# Substitutions in a minibinder against a Rhizobium BON domain-containing protein

The target was a BON domain-containing protein from Rhizobium: MVFKPGTFFGEQPEIEVEFKNHAKLEEDIANALAVAGGIDAADVNVTVDGAGVVLSGSVATQEEIARATAVAEAISGTHPVRNDIAIG

The starting minibinder was: SDEDIREIIRILNEIISIIRETISIVRANGSSSASIRAIKAARLVIKVKLRNALRLLERVLNQ

Structure prediction before any mutation:
Amino acid sequence: MVFKPGTFFGEQPEIEVEFKNHAKLEEDIANALAVAGGIDAADVNVTVDGAGVVLSGSVATQEEIARATAVAEAISGTHPVRNDIAIG
Amino acid sequence: SDEDIREIIRILNEIISIIRETISIVRANGSSSASIRAIKAARLVIKVKLRNALRLLERVLNQ
């Protein structure tokens, strides 16, 4: 058995929980974008890290950018949402 | 760890299931808007799941 987390080499419980939470949030946002009406989100990327949610990639219209952001904000909880989506 | 490896396998099985469902929808609907929407939805979700499986694999290789 290793040392307790957080002593000398401890990145175990908090890092594992944070990874799982970020991965789940990414998947939840991706699923919501995939089923949302009014967005062709096939070229949208969802990334979650310690700074928050970043939406990137491309959509066809400004209205789709706003809708994608709103969908992500509805799910993101305390994570801020940054919109880096381009029109393309 | 063994838990991470099991999670990777679970994610891959989910991806396979999405692909099979998408193929079934396309076979049933041909080149309709339902098929196009199913393919686009599958692409987005699979992309995120593959990225997360790769992150887990990298963690396993660094343990």

All structures and outcomes were computed predictions, and none was tested by experiment.

## L44I+R51K

Both substitutions lay in the binder's second helix. Leu44 had rested against target Ala30, Leu33, Ala34 and Ala41, while Arg51 had formed a salt bridge with target Glu26 and a hydrogen bond to the Val46 backbone.

L44I+R51K probably tightened binding, as modelled, and became the working design. Ile44 traded target Leu33 for Ala42, and Lys51 kept the arginine's interactions. A beta-branched residue may have fitted the alanine-rich surface better, although neither substitution was tried alone.

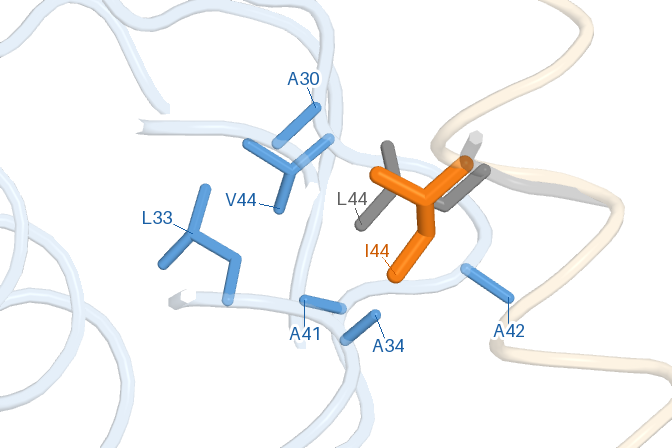
L44I, with the old side chain gray, the new one orange, and target residues including Ala30, Leu33, Ala34 and Ala42 blue. The close-ups each come from a single predicted structure, whose polar contacts are dashed; a bond that most other predictions lack is treated as absent in the text.

## D4F+K49Y

Binder Asp4, in the first helix, had sat near the like charge of target Glu16. Lys49, in the second, had formed a salt bridge with target Glu27.

With D4F+K49Y, predicted binding improved greatly, and both were carried forward. Phe4 lay against target Glu14 and Ile15, and Tyr49 still touched target Glu27. Exchanging repulsion for nonpolar contact plausibly helped, but the tyrosine's share could not be separated.

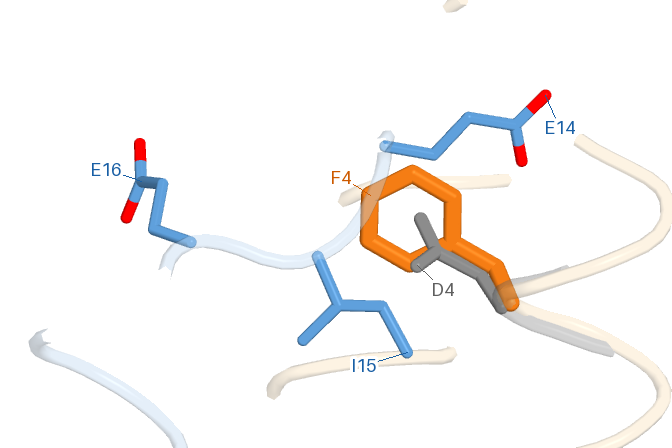
D4F beside target Glu14, Ile15 and Glu16.

## S1Q

Ser1, at the binder's amino terminus, had made a backbone hydrogen bond to target Glu14.

The prediction for S1Q: essentially no change in binding, so serine stayed. Gln1 only grazed target Pro13, and binder Glu3 lost its hydrogen bond to the target Glu14 backbone. These terminal bonds seemed to contribute little by themselves.

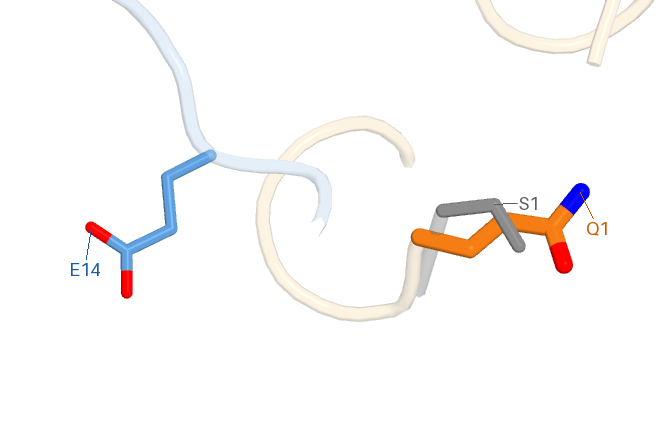
S1Q beside target Glu14.

## V60L

Val60, near the end of the binder's second helix, had made no lasting contact with the target.

Versus the working design, V60L was predicted to be the stronger binder, and it was adopted. Leu60 also lacked a stable contact, though binder Arg59 now reached target Phe19 and binder Arg43 hydrogen-bonded to the target Ala42 backbone. Leucine favors helices more than valine does, so the benefit may have been indirect.

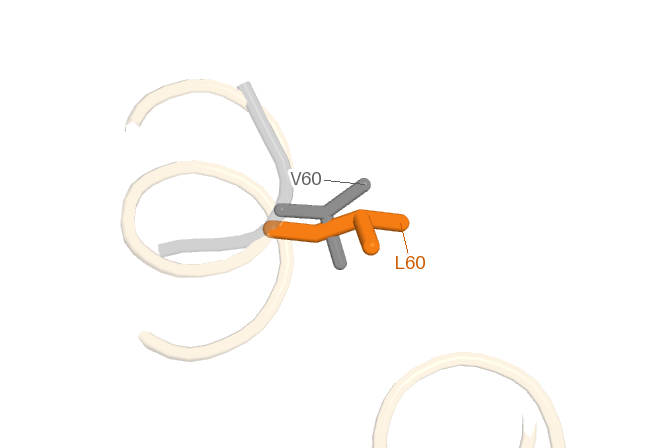
V60L, with no target residue near enough to be drawn.

## E7Y+K40L

Glu7, in the binder's first helix, had touched target Ile15. Lys40, in the second, had lain against target Asp40 and Ala42, forming a salt bridge with the aspartate.

By prediction, E7Y+K40L left the binder holding far less tightly, and it was discarded. Tyr7 reached target Ile15, Phe19 and Lys20, but Leu40 kept only Ala42, and binder Arg59 left Phe19. The lost salt bridge may have outweighed the added contact, or the tyrosine may itself have been disruptive.

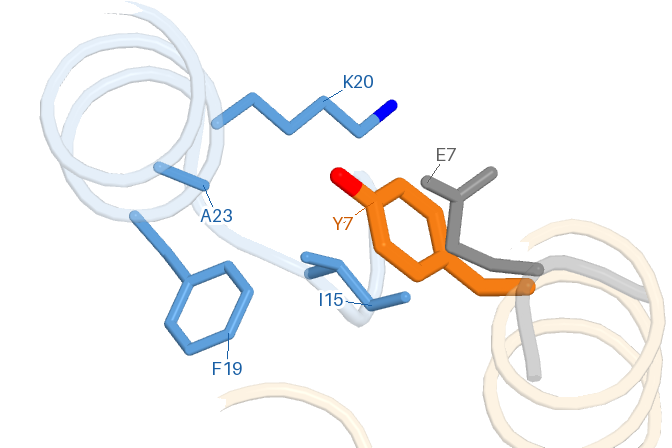
E7Y among target Ile15, Phe19, Lys20 and Ala23.

## S1H+I44M

Binder Ser1 had hydrogen-bonded to target Glu14, and Ile44 had covered target Ala30, Ala34, Ala41 and Ala42.

In the case of S1H+I44M, computed binding suffered, and the working design stood. His1 bonded to Glu14 through its backbone, and Met44 added target Leu33, but binder Arg43 lost its hold on target Ala42. The longer methionine may have disturbed its neighbors, and new polar contacts elsewhere apparently did not compensate.

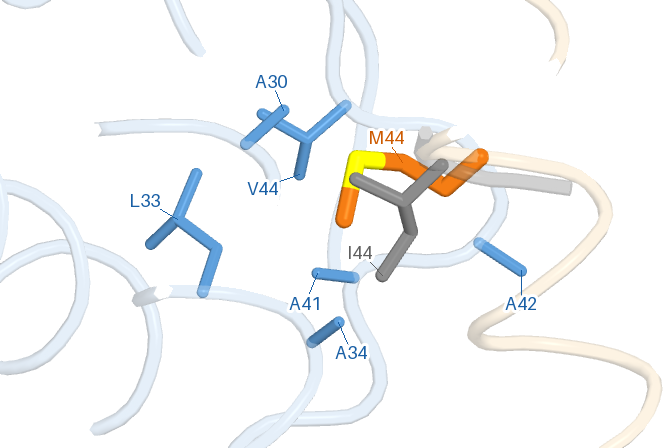
I44M against target Ala30, Leu33, Ala34, Ala41 and Ala42.

## R43S+K47N

In the binder's second helix, Arg43 had contacted target Ala42 and formed a salt bridge with Asp43. Lys47 had hydrogen-bonded to target Asn45 and the backbone of target Ala42 and Val44.

R43S+K47N: a much worse predicted binder, which was not kept. Ser43 preserved the Ala42 contacts without the salt bridge, while Asn47 merely brushed Ala42 and Asn45. The shorter side chains probably could not span the gap to their polar partners.

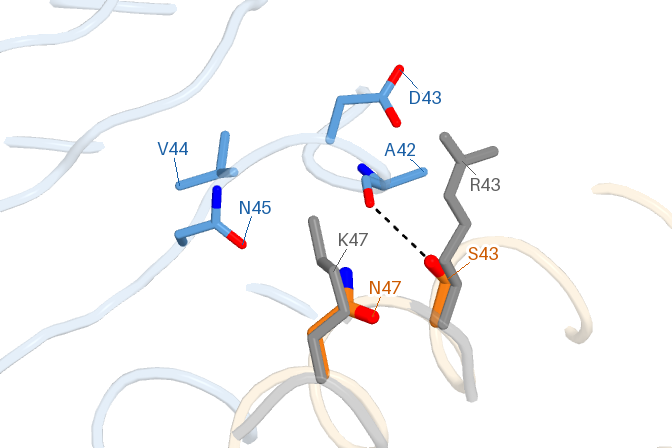
R43S+K47N opposite target Ala42, Asp43, Val44 and Asn45.

## N52P

Asn52, within the binder's second helix, had touched target Phe19 and hydrogen-bonded to Glu26.

Against the working design, N52P was expected to be by far the weaker binder and was dropped. The mutant could not be placed reliably on the target. Proline lacks the amide hydrogen needed within a helix, so it probably distorted the binding face as well as removing the bond to Glu26.

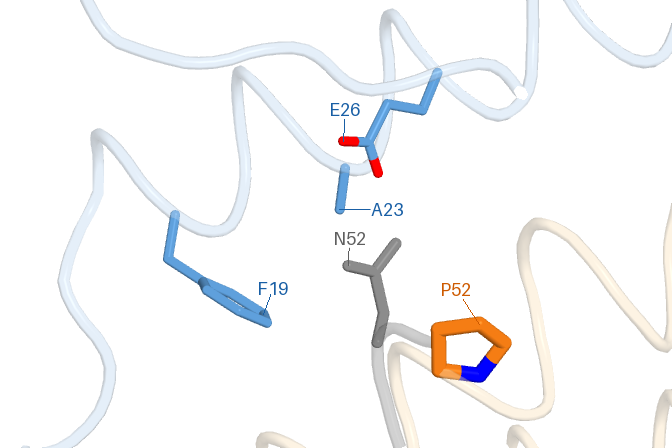
N52P laid onto the earlier design's pose, near target Phe19, Ala23 and Glu26.

## I44E+V45I

Binder Ile44 had occupied the target's alanine patch, and its neighbor Val45 had touched target Ala30 and Asn31.

I44E+V45I probably weakened binding severely, as computed, and was rejected. No dependable arrangement of the complex emerged. Burying a carboxylate among methyl groups is costly, which made Glu44 the likelier cause, though Ile45 was not examined separately.

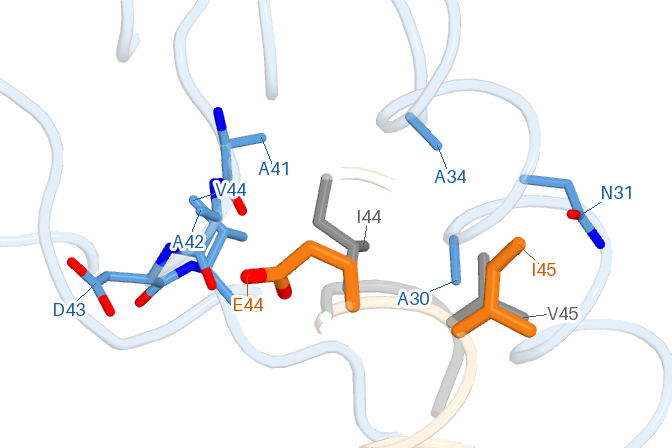
I44E+V45I overlaid on the earlier design's pose, near target Ala30, Asn31, Ala34 and Ala42.

## E3P+L56A

Glu3, in the binder's first helix, had lain against target Glu14 and Ile15, bonded to the Glu14 backbone and formed a salt bridge with Lys20. Leu56, in the second helix, had touched target Ile15 and Phe19.

Under E3P+L56A, modelled binding suffered greatly, and neither was retained. Pro3 only skimmed target Gln12 and Ile15, while Ala56 kept Phe19 but lost Ile15. Both helices thus appeared to loosen their grip on the same target loop.

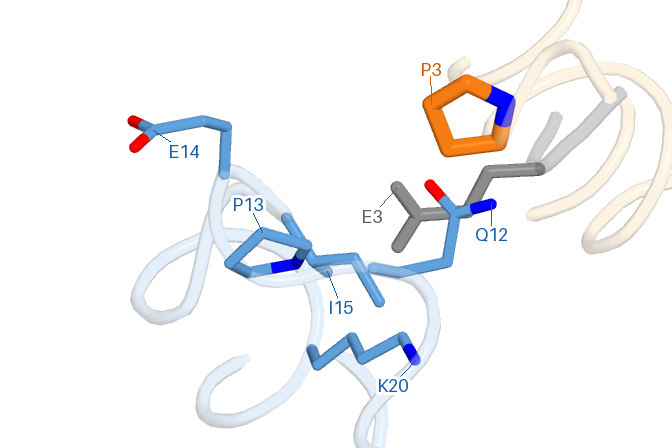
E3P near target Gln12, Glu14, Ile15 and Lys20.

## E3K+V48I

Binder Glu3 had engaged that loop despite the nearby negative charge of target Glu14. Val48, in the second helix, had rested on target Glu26 and Glu27.

The computed verdict on E3K+V48I: a far worse binder, which was set aside. Its position on the target was too uncertain for contacts to explain the loss. Lys3 might have repelled target Lys20, or Ile48 might have crowded the interface.

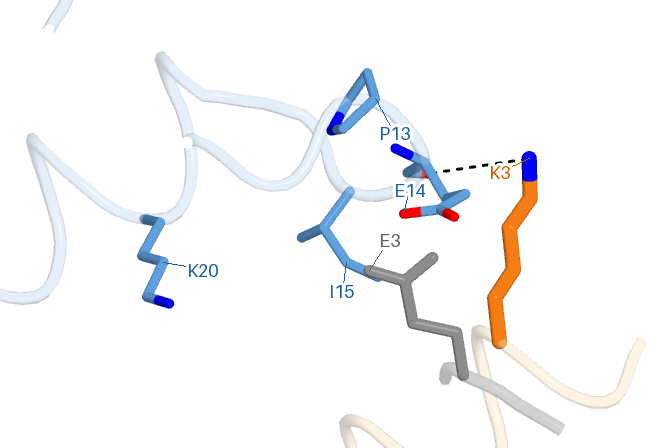
E3K with target Pro13, Glu14, Ile15 and Lys20.

## E3R

This mutant changed only binder Glu3, the partner of target Glu14, Ile15 and Lys20.

Relative to the working design, E3R was predicted to bind much more weakly, so glutamate remained. Arg3 formed a salt bridge with target Glu16, but the binder shifted, its Phe4 leaving target Glu14 and Ile15 and its Glu7 leaving Ile15. The new charge pair seemingly came at the expense of the surrounding fit.

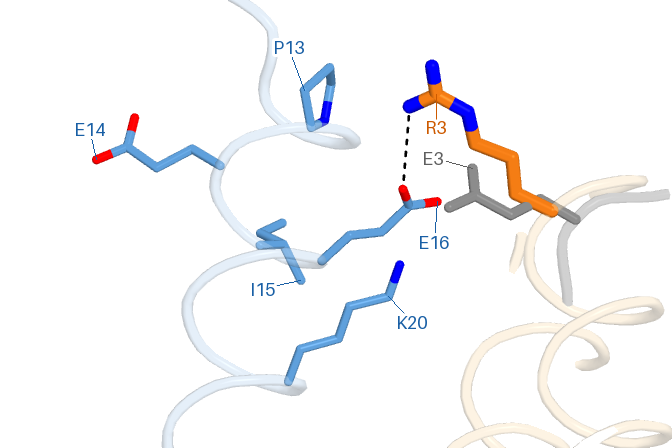
E3R with target Glu14, Ile15, Glu16 and Lys20.

## R43N+K47M

Binder Arg43 had paired with target Asp43, and Lys47 had donated hydrogen bonds along target Ala42, Val44 and Asn45.

R43N+K47M left the binder far less tightly bound in the prediction and was not adopted. No trustworthy binding geometry was found. Methionine approaches lysine in length but cannot donate those bonds, suggesting that reach alone was insufficient, although Arg43 was lost at the same time.

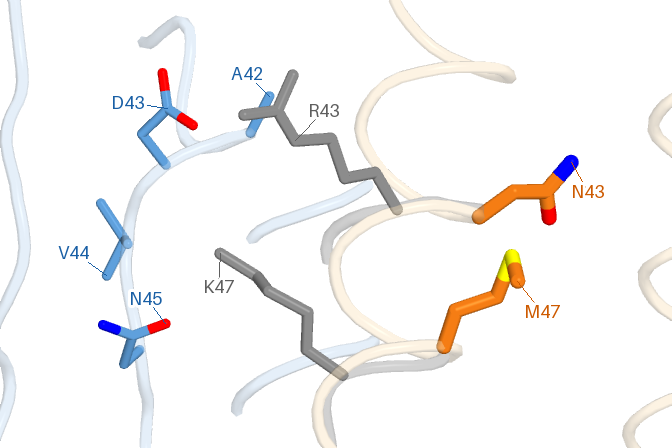
R43N+K47M placed on the earlier design's pose, opposite target Ala42, Asp43, Val44 and Asn45.

## S1F+F4K

Binder Ser1 had hydrogen-bonded to target Glu14, and Phe4 had covered target Glu14 and Ile15.

As for S1F+F4K, expected binding fell sharply, and the working design was unchanged. Phe1 made a backbone bond to Glu14, while Lys4 touched Glu14 but lost Ile15. Binder Glu3 and Arg43 also lost hydrogen bonds to the target backbone. Nonpolar contact at position 4 may have mattered more than complementary charge.

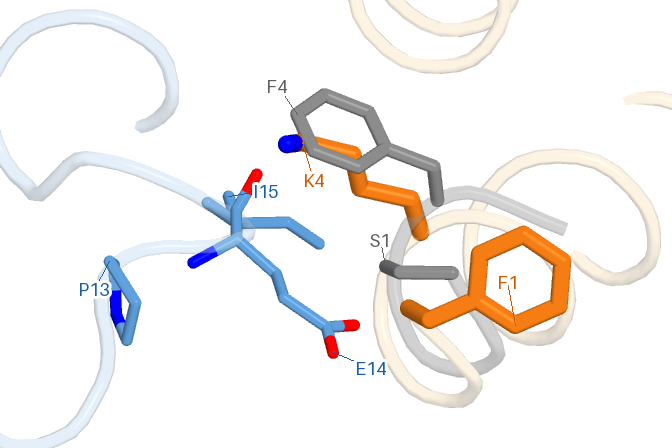
S1F+F4K beside target Pro13, Glu14 and Ile15.

## F4V+I44V

Binder Phe4 had lain on target Glu14 and Ile15, and Ile44 on target Ala30, Ala34, Ala41 and Ala42.

F4V+I44V: a better predicted binder, and the new working design. Val4 kept both neighbors and added a backbone hydrogen bond to Glu14, whereas binder Val44 touched only target Ala34 and Ala41. Compact nonpolar residues apparently sufficed at both sites, though the gain could not be assigned to either.

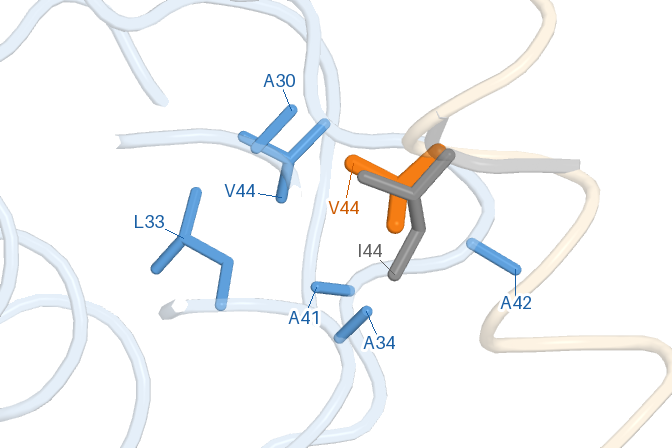
I44V with target Ala30, Leu33, Ala34, Ala41 and Ala42.

## E7Y+K47D

Binder Glu7 had touched target Ile15, and Lys47 had bonded to target Asn45 and the adjoining backbone.

Compared with the working design, E7Y+K47D was modelled as much the weaker binder and was discarded. Its placement was unresolved. Aspartate would be a poor partner for backbone carbonyls, but Tyr7 had also appeared in an earlier unfavorable mutant and may have contributed.

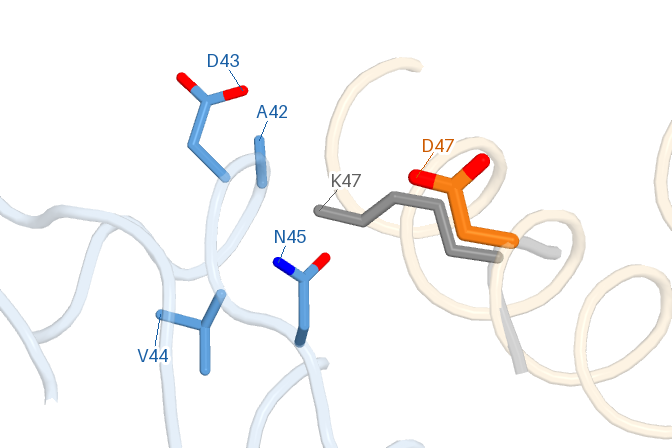
K47D superimposed on the earlier design's pose, facing target Ala42, Asp43, Val44 and Asn45.

## E3K+K51E

Binder Glu3 had hydrogen-bonded to target Glu14 and touched Ile15, while Lys51 had formed a salt bridge with target Glu26.

E3K+K51E probably loosened binding greatly, by prediction, and was not carried forward. The complex could not be modelled with confidence. Glu51 would have faced a like charge, and a basic residue at position 3 had already proved unfavorable alone, so both reversals were plausible causes.

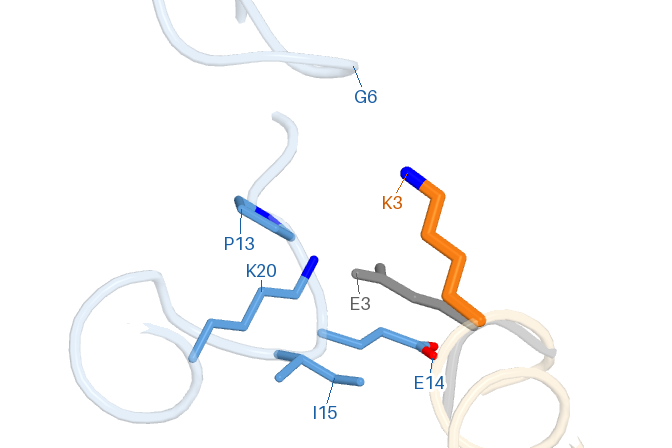
E3K near target Pro13, Glu14, Ile15 and Lys20.

## The final design and what the predictions favored

The best design carried D4V+L44V+K49Y+R51K+V60L and was predicted to bind far better than the start, with a confidently modelled interface: SDEVIREIIRILNEIISIIRETISIVRANGSSSASIRAIKAARVVIKVYLKNALRLLERLLNQ

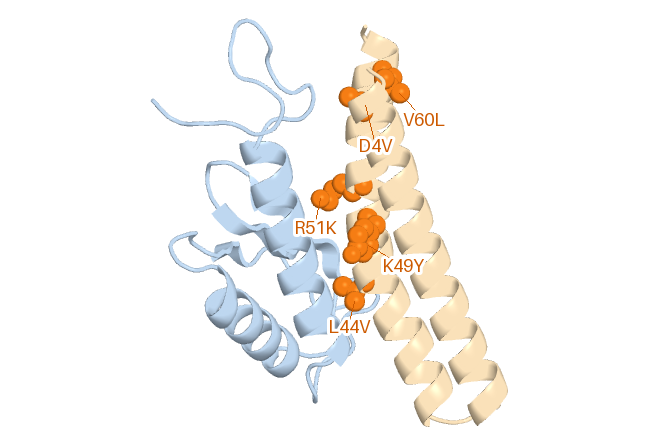
The final complex, with the target pale blue, the binder pale orange and side chains that differ from the start as orange spheres.

The predictions favored a second helix with a compact nonpolar center flanked by long basic side chains. Valine or isoleucine at binder position 44 suited the alanine patch around target Ala34, with binder Ala41, Val45, Val48 and Tyr49 extending the contact along the target helix. Binder Lys40 and Arg43 paired with target Asp40 and Asp43, and binder Lys51 and Arg55 with target Glu26. Binder Lys47 bonded to the target strand and adjoining loop, and every mutant lacking it fared far worse, though each carried another substitution.

Around target Glu14, Ile15 and Phe19, the predictions favored a binder with glutamate at position 3, a nonpolar residue at 4, and Glu7, Asn52 and Leu56 retained. Leucine was preferred to valine at 60, away from direct contact.

The clearest things to avoid were proline at binder position 52 and arginine at 3, each tested alone. Paired substitutions also argued against charge at 4, long or charged residues at 44, and removing or reversing the positive charges at 40, 43, 47 and 51.